# A minibinder against a bacterial START-like domain

The target was a bacterial START-like domain-containing protein, possibly a single domain of it. Its binding site spanned strands, loops and a helix, where aromatic and aliphatic side chains lay among many acidic ones.

Target sequence: MEEKIKYEMEFPIQASPSLLYQYISTPSGLSEWYADNVNSRGEFFTFIWEGSEEKAKLVSKKSDERIKFKWTDDEDTPYFFELRIQVDDITKDVSLMITDFAEDDEVDEGKMLWENMVSDLKQILGSA

Starting minibinder, 93 residues: SIEVVAKRILAAIEEEERKLGPGAPNEEERRIVYGKLHKALDAIEGSGGRASARQIRELISLASTARQLAQDRHVRVFFYFQKKALRKILHAQ

Predicted starting complex, target first:
């Protein structure tokens, strides 16, 4: 059994929580930055990169706050990934918080992938 | 299977090369990693599709190189998931 390390990331985002949530929680929104295409049916989201499907179960969500997924390959493990919106109480700055898991020697690569994908999200939100 | 994953990686490199066209960044390096991957796949096919842990680790390393050389971010994510599949196979042995 592989052991994966939990890692977290924070990305400042210039968007309202409601707008950001649409992009992190819907198939159409995720298709704009996270994957080539995203479909959902029942409790499952299917993410497509280069014609290859990666299926995840929607574990939980809370409108304008968070959405949590678990890859079907991670069934019966504690591993998941979560996108959460954080609003600073004082400045009202909005951040996208990522929680994910990777093997020890894959954490840096995982972070780089998130940085790349979120960079596209920032571009989309900055031009809206 | 290992062969299926390796073939998917090779196909993805070919497709990105086609989309980018001549003179794109890392063009020569991508062709080198493609050749090494093809050689690794040939060796596995020559052994009836069975791969040692060393051979699987080599494929993982080559996929990491291919990801670093890819220009399109979705191709990079695709390689990440192929590496995950290879690691799952490696740990099952």
């Amino acid at each position: 059994m592989e052991e994966k390390i939990k890692y977290e990331m924070e990305f400042p985002i210039q968007a309202s929580p409601s707008l950001l949530y649409q992009y992190i929680s819907t198939p159409s929104g995720l298709s704009e930055w996270y994957a080539d295409n995203v479909n959902s049916r029942g409790e499952f989201f299917t993410f497509i990169w280069e014609g290859s499907e990666e299926k995840a179960k929607l574990v939980s969500k809370k409108s304008d706050e968070r959405i949590k997924f678990k890859w079907t390959d991670d069934e019966d493990t504690p591993y998941f990934f979560e996108l959460r919106i954080q609003v600073d109480d004082i400045t009202k700055d909005v951040s996208l918080m990522i929680t994910d898991f990777a093997e020890d020697d894959e954490v840096d690569e995982g972070k780089m992938l998130w940085e790349n994908m979120v960079s596209d999200l920032k571009q989309i939100l900055g031009s809206a | 299977s290992i062969e299926v994953v390796a073939k998917r990686i090779l196909a993805a490199i070919e497709e990105e090369e086609r989309k980018l066209g001549p003179g794109a960044p890392n063009e020569e390096e991508r062709r080198i990693v493609y050749g090494k991957l093809h050689k690794a796949l040939d060796a596995i096919e020559g052994s009836g599709g069975r791969a040692s842990a060393r051979q699987i680790r080599e494929l993982i390393s080559l996929a990491s190189t291919a990801r670093q050389l890819a220009q399109d971010r979705h191709v990079r994510v695709f390689f990440y998931f192929q590496k995950k599949a290879l690691r799952k196979i490696l740990h099952a042995q």

The binder met the target mainly through its fourth helix. Each mutant was compared with the baseline, meaning the best design so far, and its swaps were carried forward only if it ranked higher. All structures were computed rather than measured, so every effect on binding should be read as a prediction.

## Helix 4 and the target's acidic residues

The first mutant carried p.Val75Arg, at a binder valine that rested against target Glu50. Against the baseline, it tied on predicted affinity. Arg75 kept that contact and added a salt bridge to Glu50. Exposed ion pairs often barely repay the cost of displacing water, which may explain the tie.

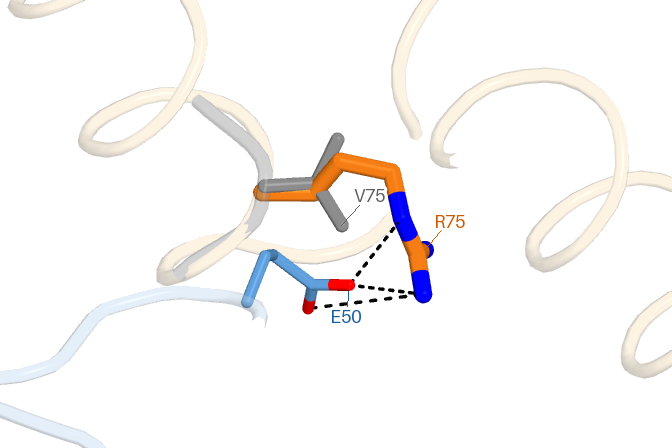
The p.Val75Arg swap beside target Glu50, with the old side chain gray, the new one orange and the target residue blue. Dashes in these pictures mark polar contacts in a single prediction; the text follows the consensus of the predictions, so the two can differ.

The next mutant combined p.Phe81Arg and p.Arg87Lys. Phe81 had touched target Trp49, Glu54 and Trp71, while Arg87 had formed salt bridges with target Glu103, Asp105 and Glu106. Together, the changes did not appreciably alter the binder's predicted affinity. Arg81 kept the same neighbors and paired with Glu54, and Lys87 retained the bridges. Elsewhere, binder Lys83 and Lys88 lost bridges to target Glu106 and Asp73, respectively, so gains and losses may have canceled.

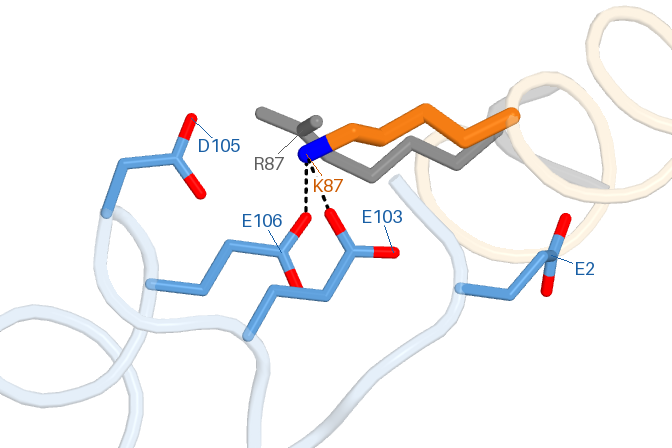
The p.Arg87Lys swap with target Glu2, Glu103, Asp105 and Glu106.

The swaps p.Lys83Asn and p.Arg87His replaced a lysine paired with target Glu106 and Glu109 and the arginine facing target Glu103, Asp105 and Glu106. Predicted target engagement was greatly reduced relative to the baseline. The mutant could not be placed reliably on the target. Removing positive charge opposite such an acidic surface was a plausible cause, though neither swap was tested alone.

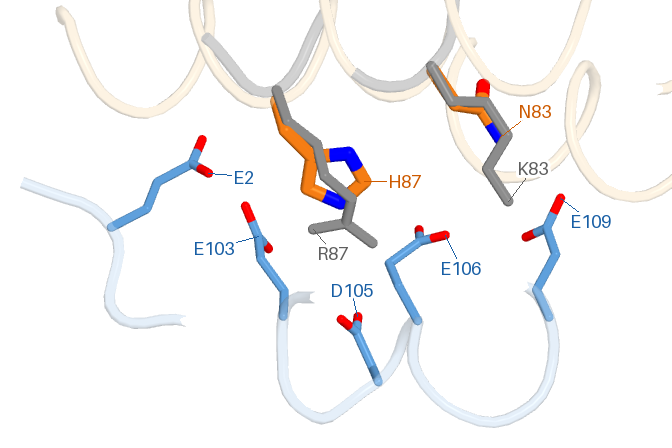
The p.Lys83Asn and p.Arg87His swaps, laid onto the baseline pose, with target Glu103, Asp105, Glu106 and Glu109.

## The middle of helix 4 and its surroundings

In p.Val77Trp, a small binder side chain touching target Trp49 became a large aromatic one. Engineered into the baseline, the swap loosened predicted binding. No dependable bound arrangement emerged, so a poor fit of the rigid indole ring remained only an inference.

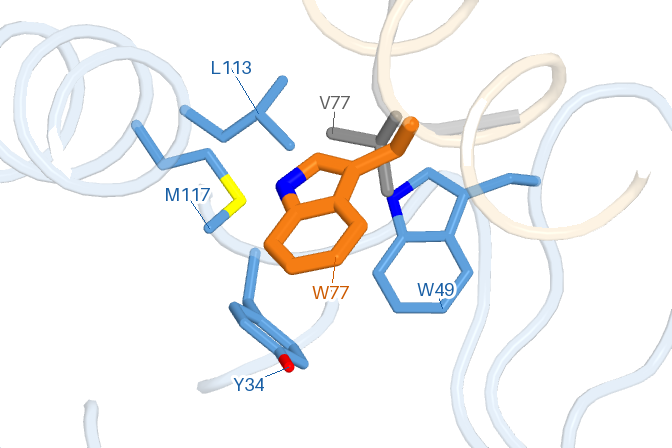
The p.Val77Trp swap among target Tyr34, Trp49, Leu113 and Met117.

The swap p.Lys83Arg changed the residue bridging target Glu106 and Glu109. Once it was introduced, the binder was predicted to be neither tighter nor weaker. Arg83 kept those bridges and leaned against Glu106, while binder Arg73 gained a hydrogen bond to the backbone of target Asn116. Either positive side chain apparently served at position 83.

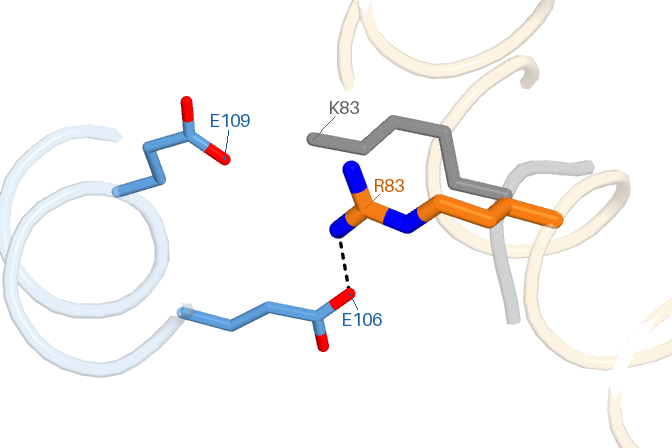
The p.Lys83Arg swap with target Glu106 and Glu109.

With p.Phe78Gln, an amide replaced a ring lying against target Trp49, Glu50 and Ser52. The swap was predicted to be detrimental to binding. Its contacts were too uncertain to describe, but flexible, polar glutamine probably offered a poorer packing surface than a flat aromatic ring.

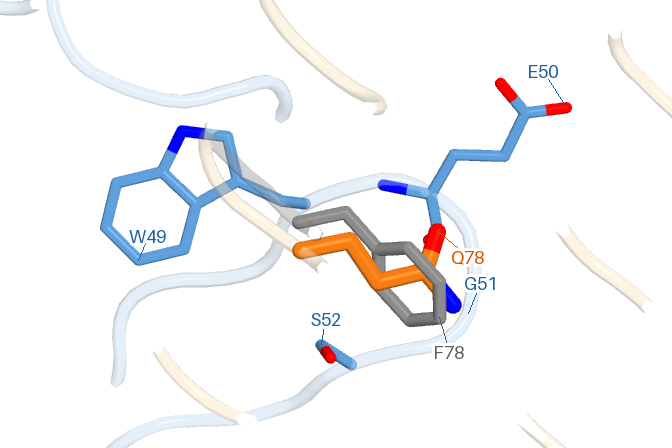
The p.Phe78Gln swap beside target Trp49, Glu50, Gly51 and Ser52.

The p.Val77Met mutant returned to the valine beside target Trp49. It tied with the baseline on computed affinity. Met77 touched Trp49 and also reached target Leu113 and Met117, while binder Arg87 lost its bridge to target Asp105. Unbranched methionine seemed able to adapt to this hydrophobic space, although the added contact brought no clear benefit.

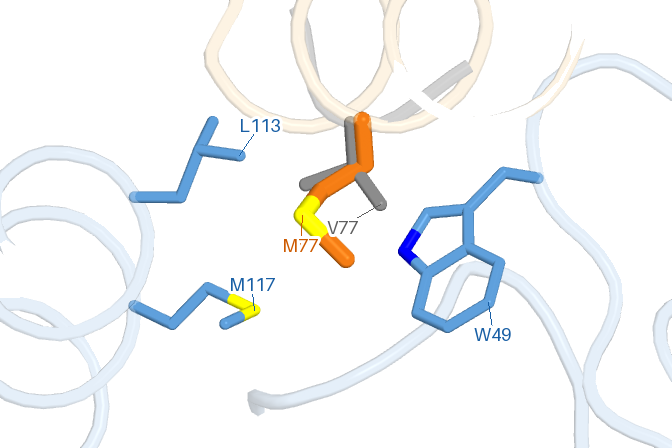
The p.Val77Met swap among target Trp49, Leu113 and Met117.

Next, p.Arg67His in helix 3 accompanied p.Lys83Arg. Both original residues had formed salt bridges with target Glu109, and Lys83 also with target Glu106. The changes left the binder's expected affinity about where it was. His67 still touched Glu109 but made no salt bridge, whereas Arg83 kept the lysine's partners. The bridge from position 67 thus appeared dispensable, at least with arginine at 83.

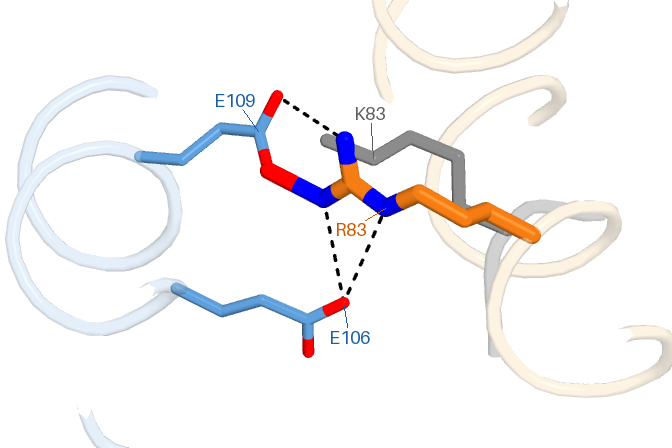
The p.Lys83Arg swap near target Glu106 and Glu109.

The swap p.Val77Leu added one carbon to the side chain touching target Trp49. Modeled target engagement fell far below that of the baseline. No trustworthy pose was available to explain the drop. Since methionine had been tolerated, size alone was an unlikely cause, and leucine's branch, farther from the backbone than valine's, may have been the wrong shape.

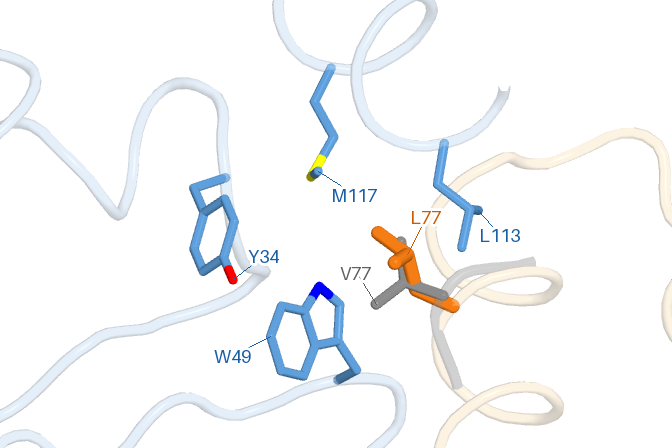
The p.Val77Leu swap among target Tyr34, Trp49, Leu113 and Met117.

## Helix 4 from its C-terminal end to His74

The swaps p.Arg87Lys and p.His91Arg came together. Arg87 had paired with target Glu103, Asp105 and Glu106, and His91 had touched and hydrogen-bonded to target Glu2. Built into the baseline, they tightened predicted binding, and both were carried forward. Lys87 kept the bridges, and Arg91 formed new ones with Glu2 and Glu103. Binder His74 also gained a hydrogen bond to the backbone of target Trp33, and binder Tyr80 met target Glu106. The added positive charge probably helped, but the credit belonged to the pair.

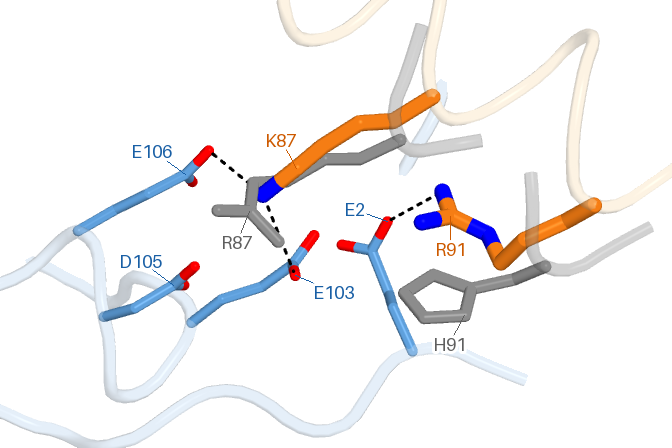
The p.Arg87Lys and p.His91Arg swaps with target Glu2, Glu103, Asp105 and Glu106.

The following mutant carried p.His74Arg and p.Lys87His. His74 had nestled against target Ala35, Asp36 and Trp49, hydrogen-bonding to Asp36 and the Trp33 backbone, while Lys87 had bridged the target's acidic loop around Asp105. With both introduced, the design became a far weaker binder in the prediction. Arg74 paired with Asp36 and touched Trp49 but lost the backbone bond and the Ala35 contact, and His87 had no lasting partner. Either loss could have mattered.

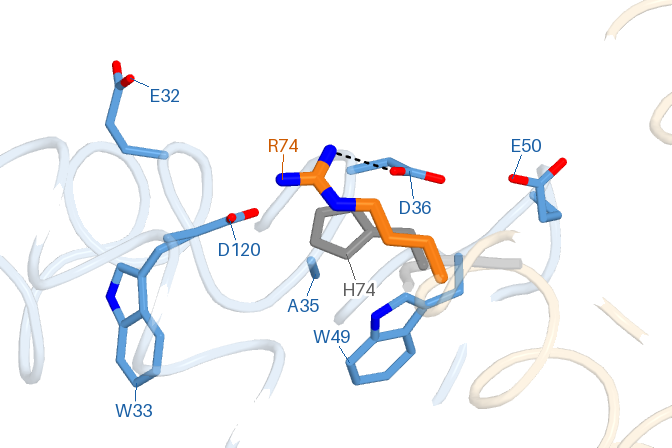
The p.His74Arg swap with target Trp33, Ala35, Asp36 and Trp49.

In p.Phe81Lys with p.Lys88Glu, the old phenylalanine had touched target Trp49, Glu54 and Trp71, and the old lysine had paired with target Asp73. The combination was predicted to be strongly detrimental to binding. Lys81 no longer reached Trp71, and Glu88 made no consistent contact. Both poorer packing and a negative charge facing an acidic surface were plausible contributors.

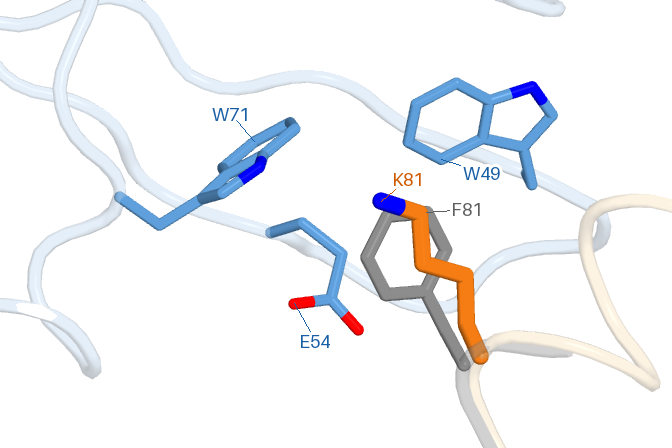
The p.Phe81Lys swap among target Trp49, Glu54 and Trp71.

The swaps p.Val75Met and p.Arg91Glu altered the valine against target Glu50 and the arginine bridging target Glu2 and Glu103. Against the baseline, this mutant lost on predicted affinity. Met75 still touched Glu50, but Glu91 now sat beside acids of its own charge, and binder Val77 and Tyr80 lost contact with target Met117 and Glu106, respectively. Repulsion was a likely explanation, though the methionine's share could not be separated.

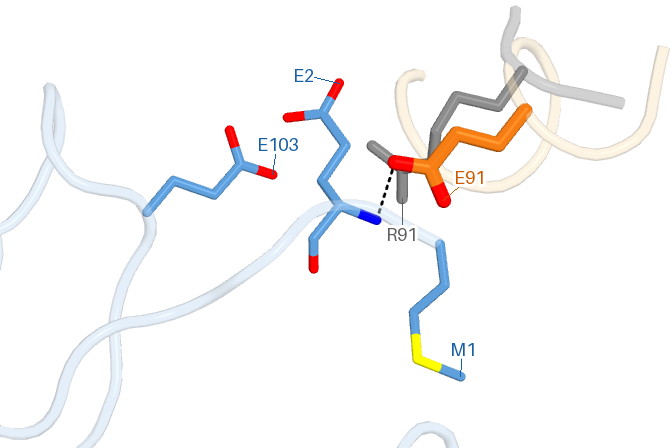
The p.Arg91Glu swap with target Met1, Glu2 and Glu103.

The swap p.Phe78His changed the ring resting on target Trp49, Glu50 and Ser52. It did not noticeably alter the binder's computed affinity. His78 lay against Trp49 and Glu50 and hydrogen-bonded to the Trp49 backbone, while binder Gln82 lost its hydrogen bond to Ser52. Set beside the glutamine result, this suggested that a flat ring mattered more here than hydrophobicity alone.

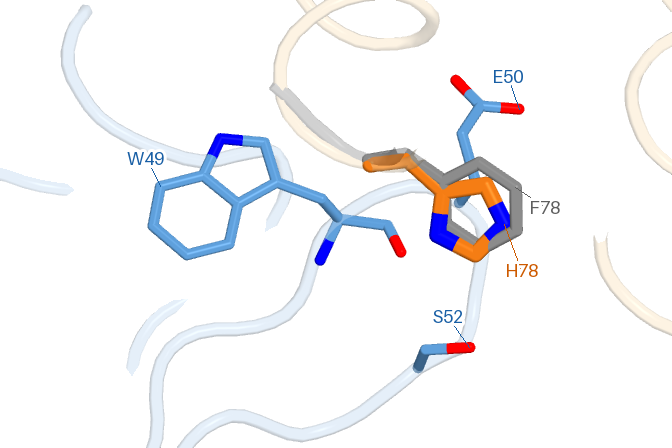
The p.Phe78His swap beside target Trp49, Glu50 and Ser52.

With p.Lys87Ser and p.Arg91Asn, short neutral side chains replaced residues that between them had bridged target Glu2, Glu103, Asp105 and Glu106. Predicted engagement of the target was reduced. Neither new residue held a stable contact, and binder Val77 and Tyr80 again lost some packing. This end of the helix seemed to need reach and positive charge.

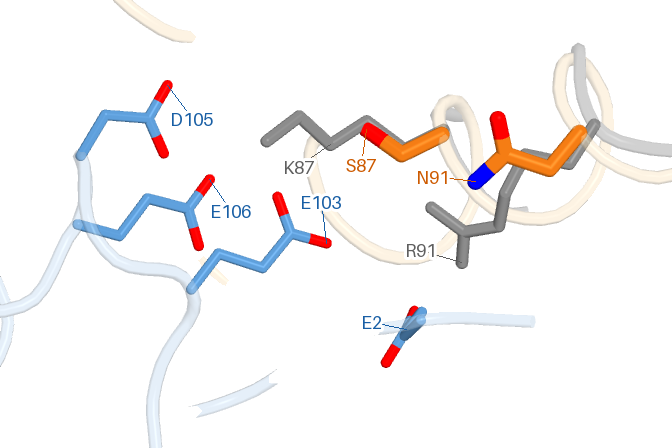
The p.Lys87Ser and p.Arg91Asn swaps with target Glu2, Glu103, Asp105 and Glu106.

## Along the target's helix

The next mutant joined p.Arg73Pro and p.Lys84Gln. Binder Arg73, at the start of helix 4, had touched target Asn116 and Asp120, hydrogen-bonding to the backbone of the former and forming a salt bridge with the latter. Lys84 had sat near the similarly charged target Lys4. Engineered into the baseline, the swaps tightened modeled binding, and both were kept. Pro73 touched only Asn116, and Gln84 hydrogen-bonded to target Glu106. Binder His74 gained contact with target Tyr34, while binder Lys87 lost its bridge to target Asp105. Proline may have steadied the helix's first turn, and glutamine may have relieved repulsion, but neither effect was isolated.

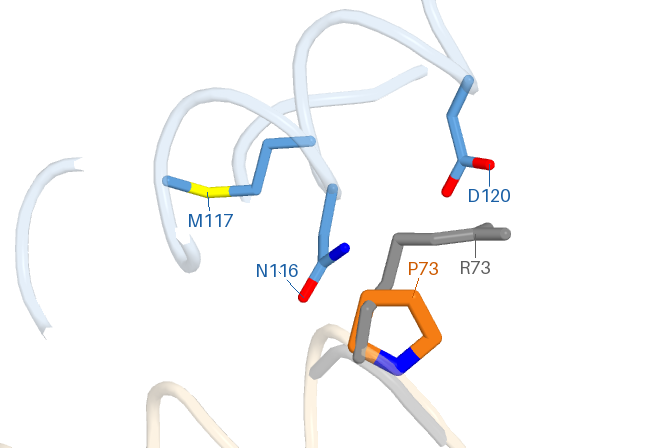
The p.Arg73Pro swap beside target Asn116, Met117 and Asp120.

The swap p.Ser64Asp changed a helix 3 serine that had no persistent contact with the target. Once it was introduced, the design was predicted to be a tighter binder and became the baseline. Asp64 lay near target Glu109, an ordinarily unfavorable pairing of like charges, so the contacts did not explain the gain.

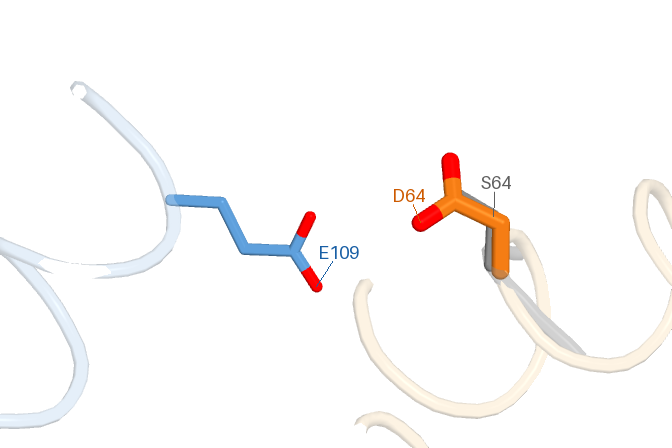
The p.Ser64Asp swap near target Glu109.

## Around the target's tryptophans

The swaps p.His74Lys and p.Lys87Arg followed. His74 had touched target Tyr34, Ala35, Asp36 and Trp49, with hydrogen bonds to Asp36 and the Trp33 backbone, while Lys87 had paired with target Glu103 and Glu106. The combination was expected to be highly detrimental to binding. Lys74 stayed in place but traded those hydrogen bonds for one to the Ala35 backbone, whereas Arg87 kept its bridges and added target Asp105. Losing the histidine's particular geometry was a plausible cause, although position 74 was never changed alone.

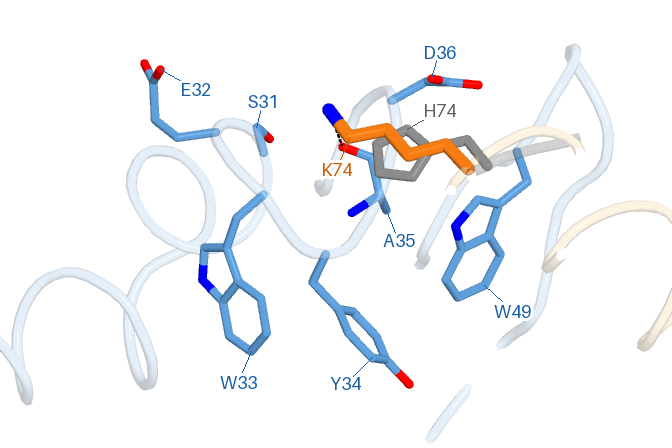
The p.His74Lys swap among target Trp33, Tyr34, Ala35, Asp36 and Trp49.

Another mutant combined p.Asp64Ser, near target Glu109, with p.Phe81Tyr, at the ring touching target Trp49, Glu54 and Trp71. Against the baseline, it lost heavily on predicted affinity. Ser64 had no regular partner, and Tyr81 kept the phenylalanine's neighbors. Reversing a favorable swap probably contributed, and the tyrosine hydroxyl may have been hard to accommodate, but the contacts did not account for so large a drop.

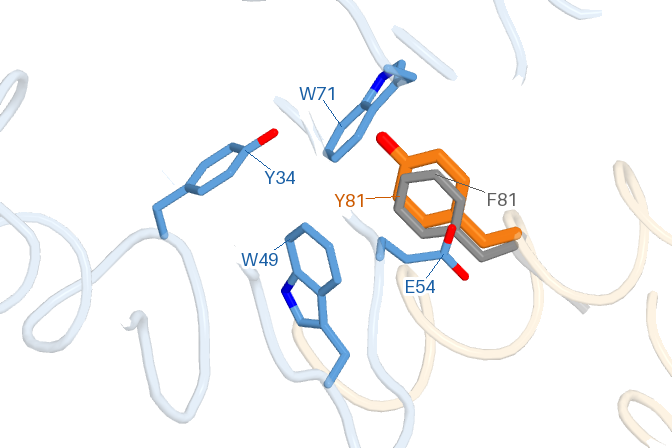
The p.Phe81Tyr swap among target Tyr34, Trp49, Glu54 and Trp71.

## The whole interface

The best design carried p.Ser64Asp, p.Arg73Pro, p.Lys84Gln, p.Arg87Lys and p.His91Arg. It ranked far above the start in predicted binding, and its interface was modeled with confidence.

Final sequence: SIEVVAKRILAAIEEEERKLGPGAPNEEERRIVYGKLHKALDAIEGSGGRASARQIRELISLADTARQLAQDPHVRVFFYFQKQALKKILRAQ

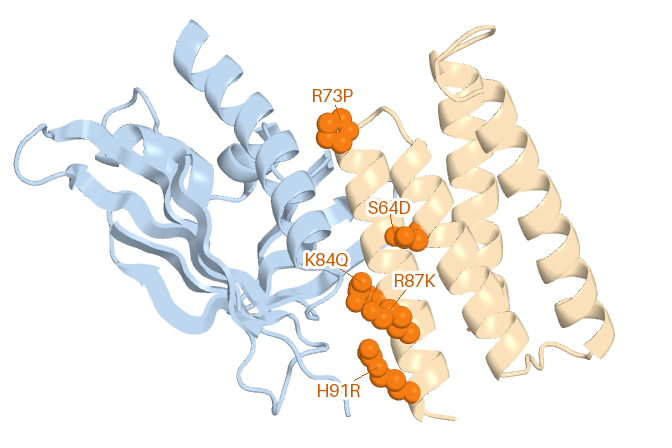
The final complex, with the target pale blue, the binder pale orange and side chains that differ from the start as orange spheres.

The predictions favored a helix that presented rings and a compact hydrophobic residue around target Trp49. On the binder, this meant hydrogen-bonding His74, valine or methionine at 77, phenylalanine or histidine at 78, and Phe81, where arginine was also tolerated in a paired swap. Tyr80 lay against the target's helix but was never varied.

Toward the target's acidic loops, they favored long positive side chains at binder positions 83, 87, 88 and 91, though the evidence came mostly from paired swaps. Positive charge did not help everywhere: Arg75 added nothing, neutral Pro73 and Gln84 together outranked arginine and lysine, and Asp64 was preferred for unexplained reasons.

The predictions argued against leucine or tryptophan at 77 and glutamine at 78. They also disfavored combinations that replaced His74 with arginine or lysine, put lysine or tyrosine at 81, or removed or reversed the charges at 83, 87, 88 and 91.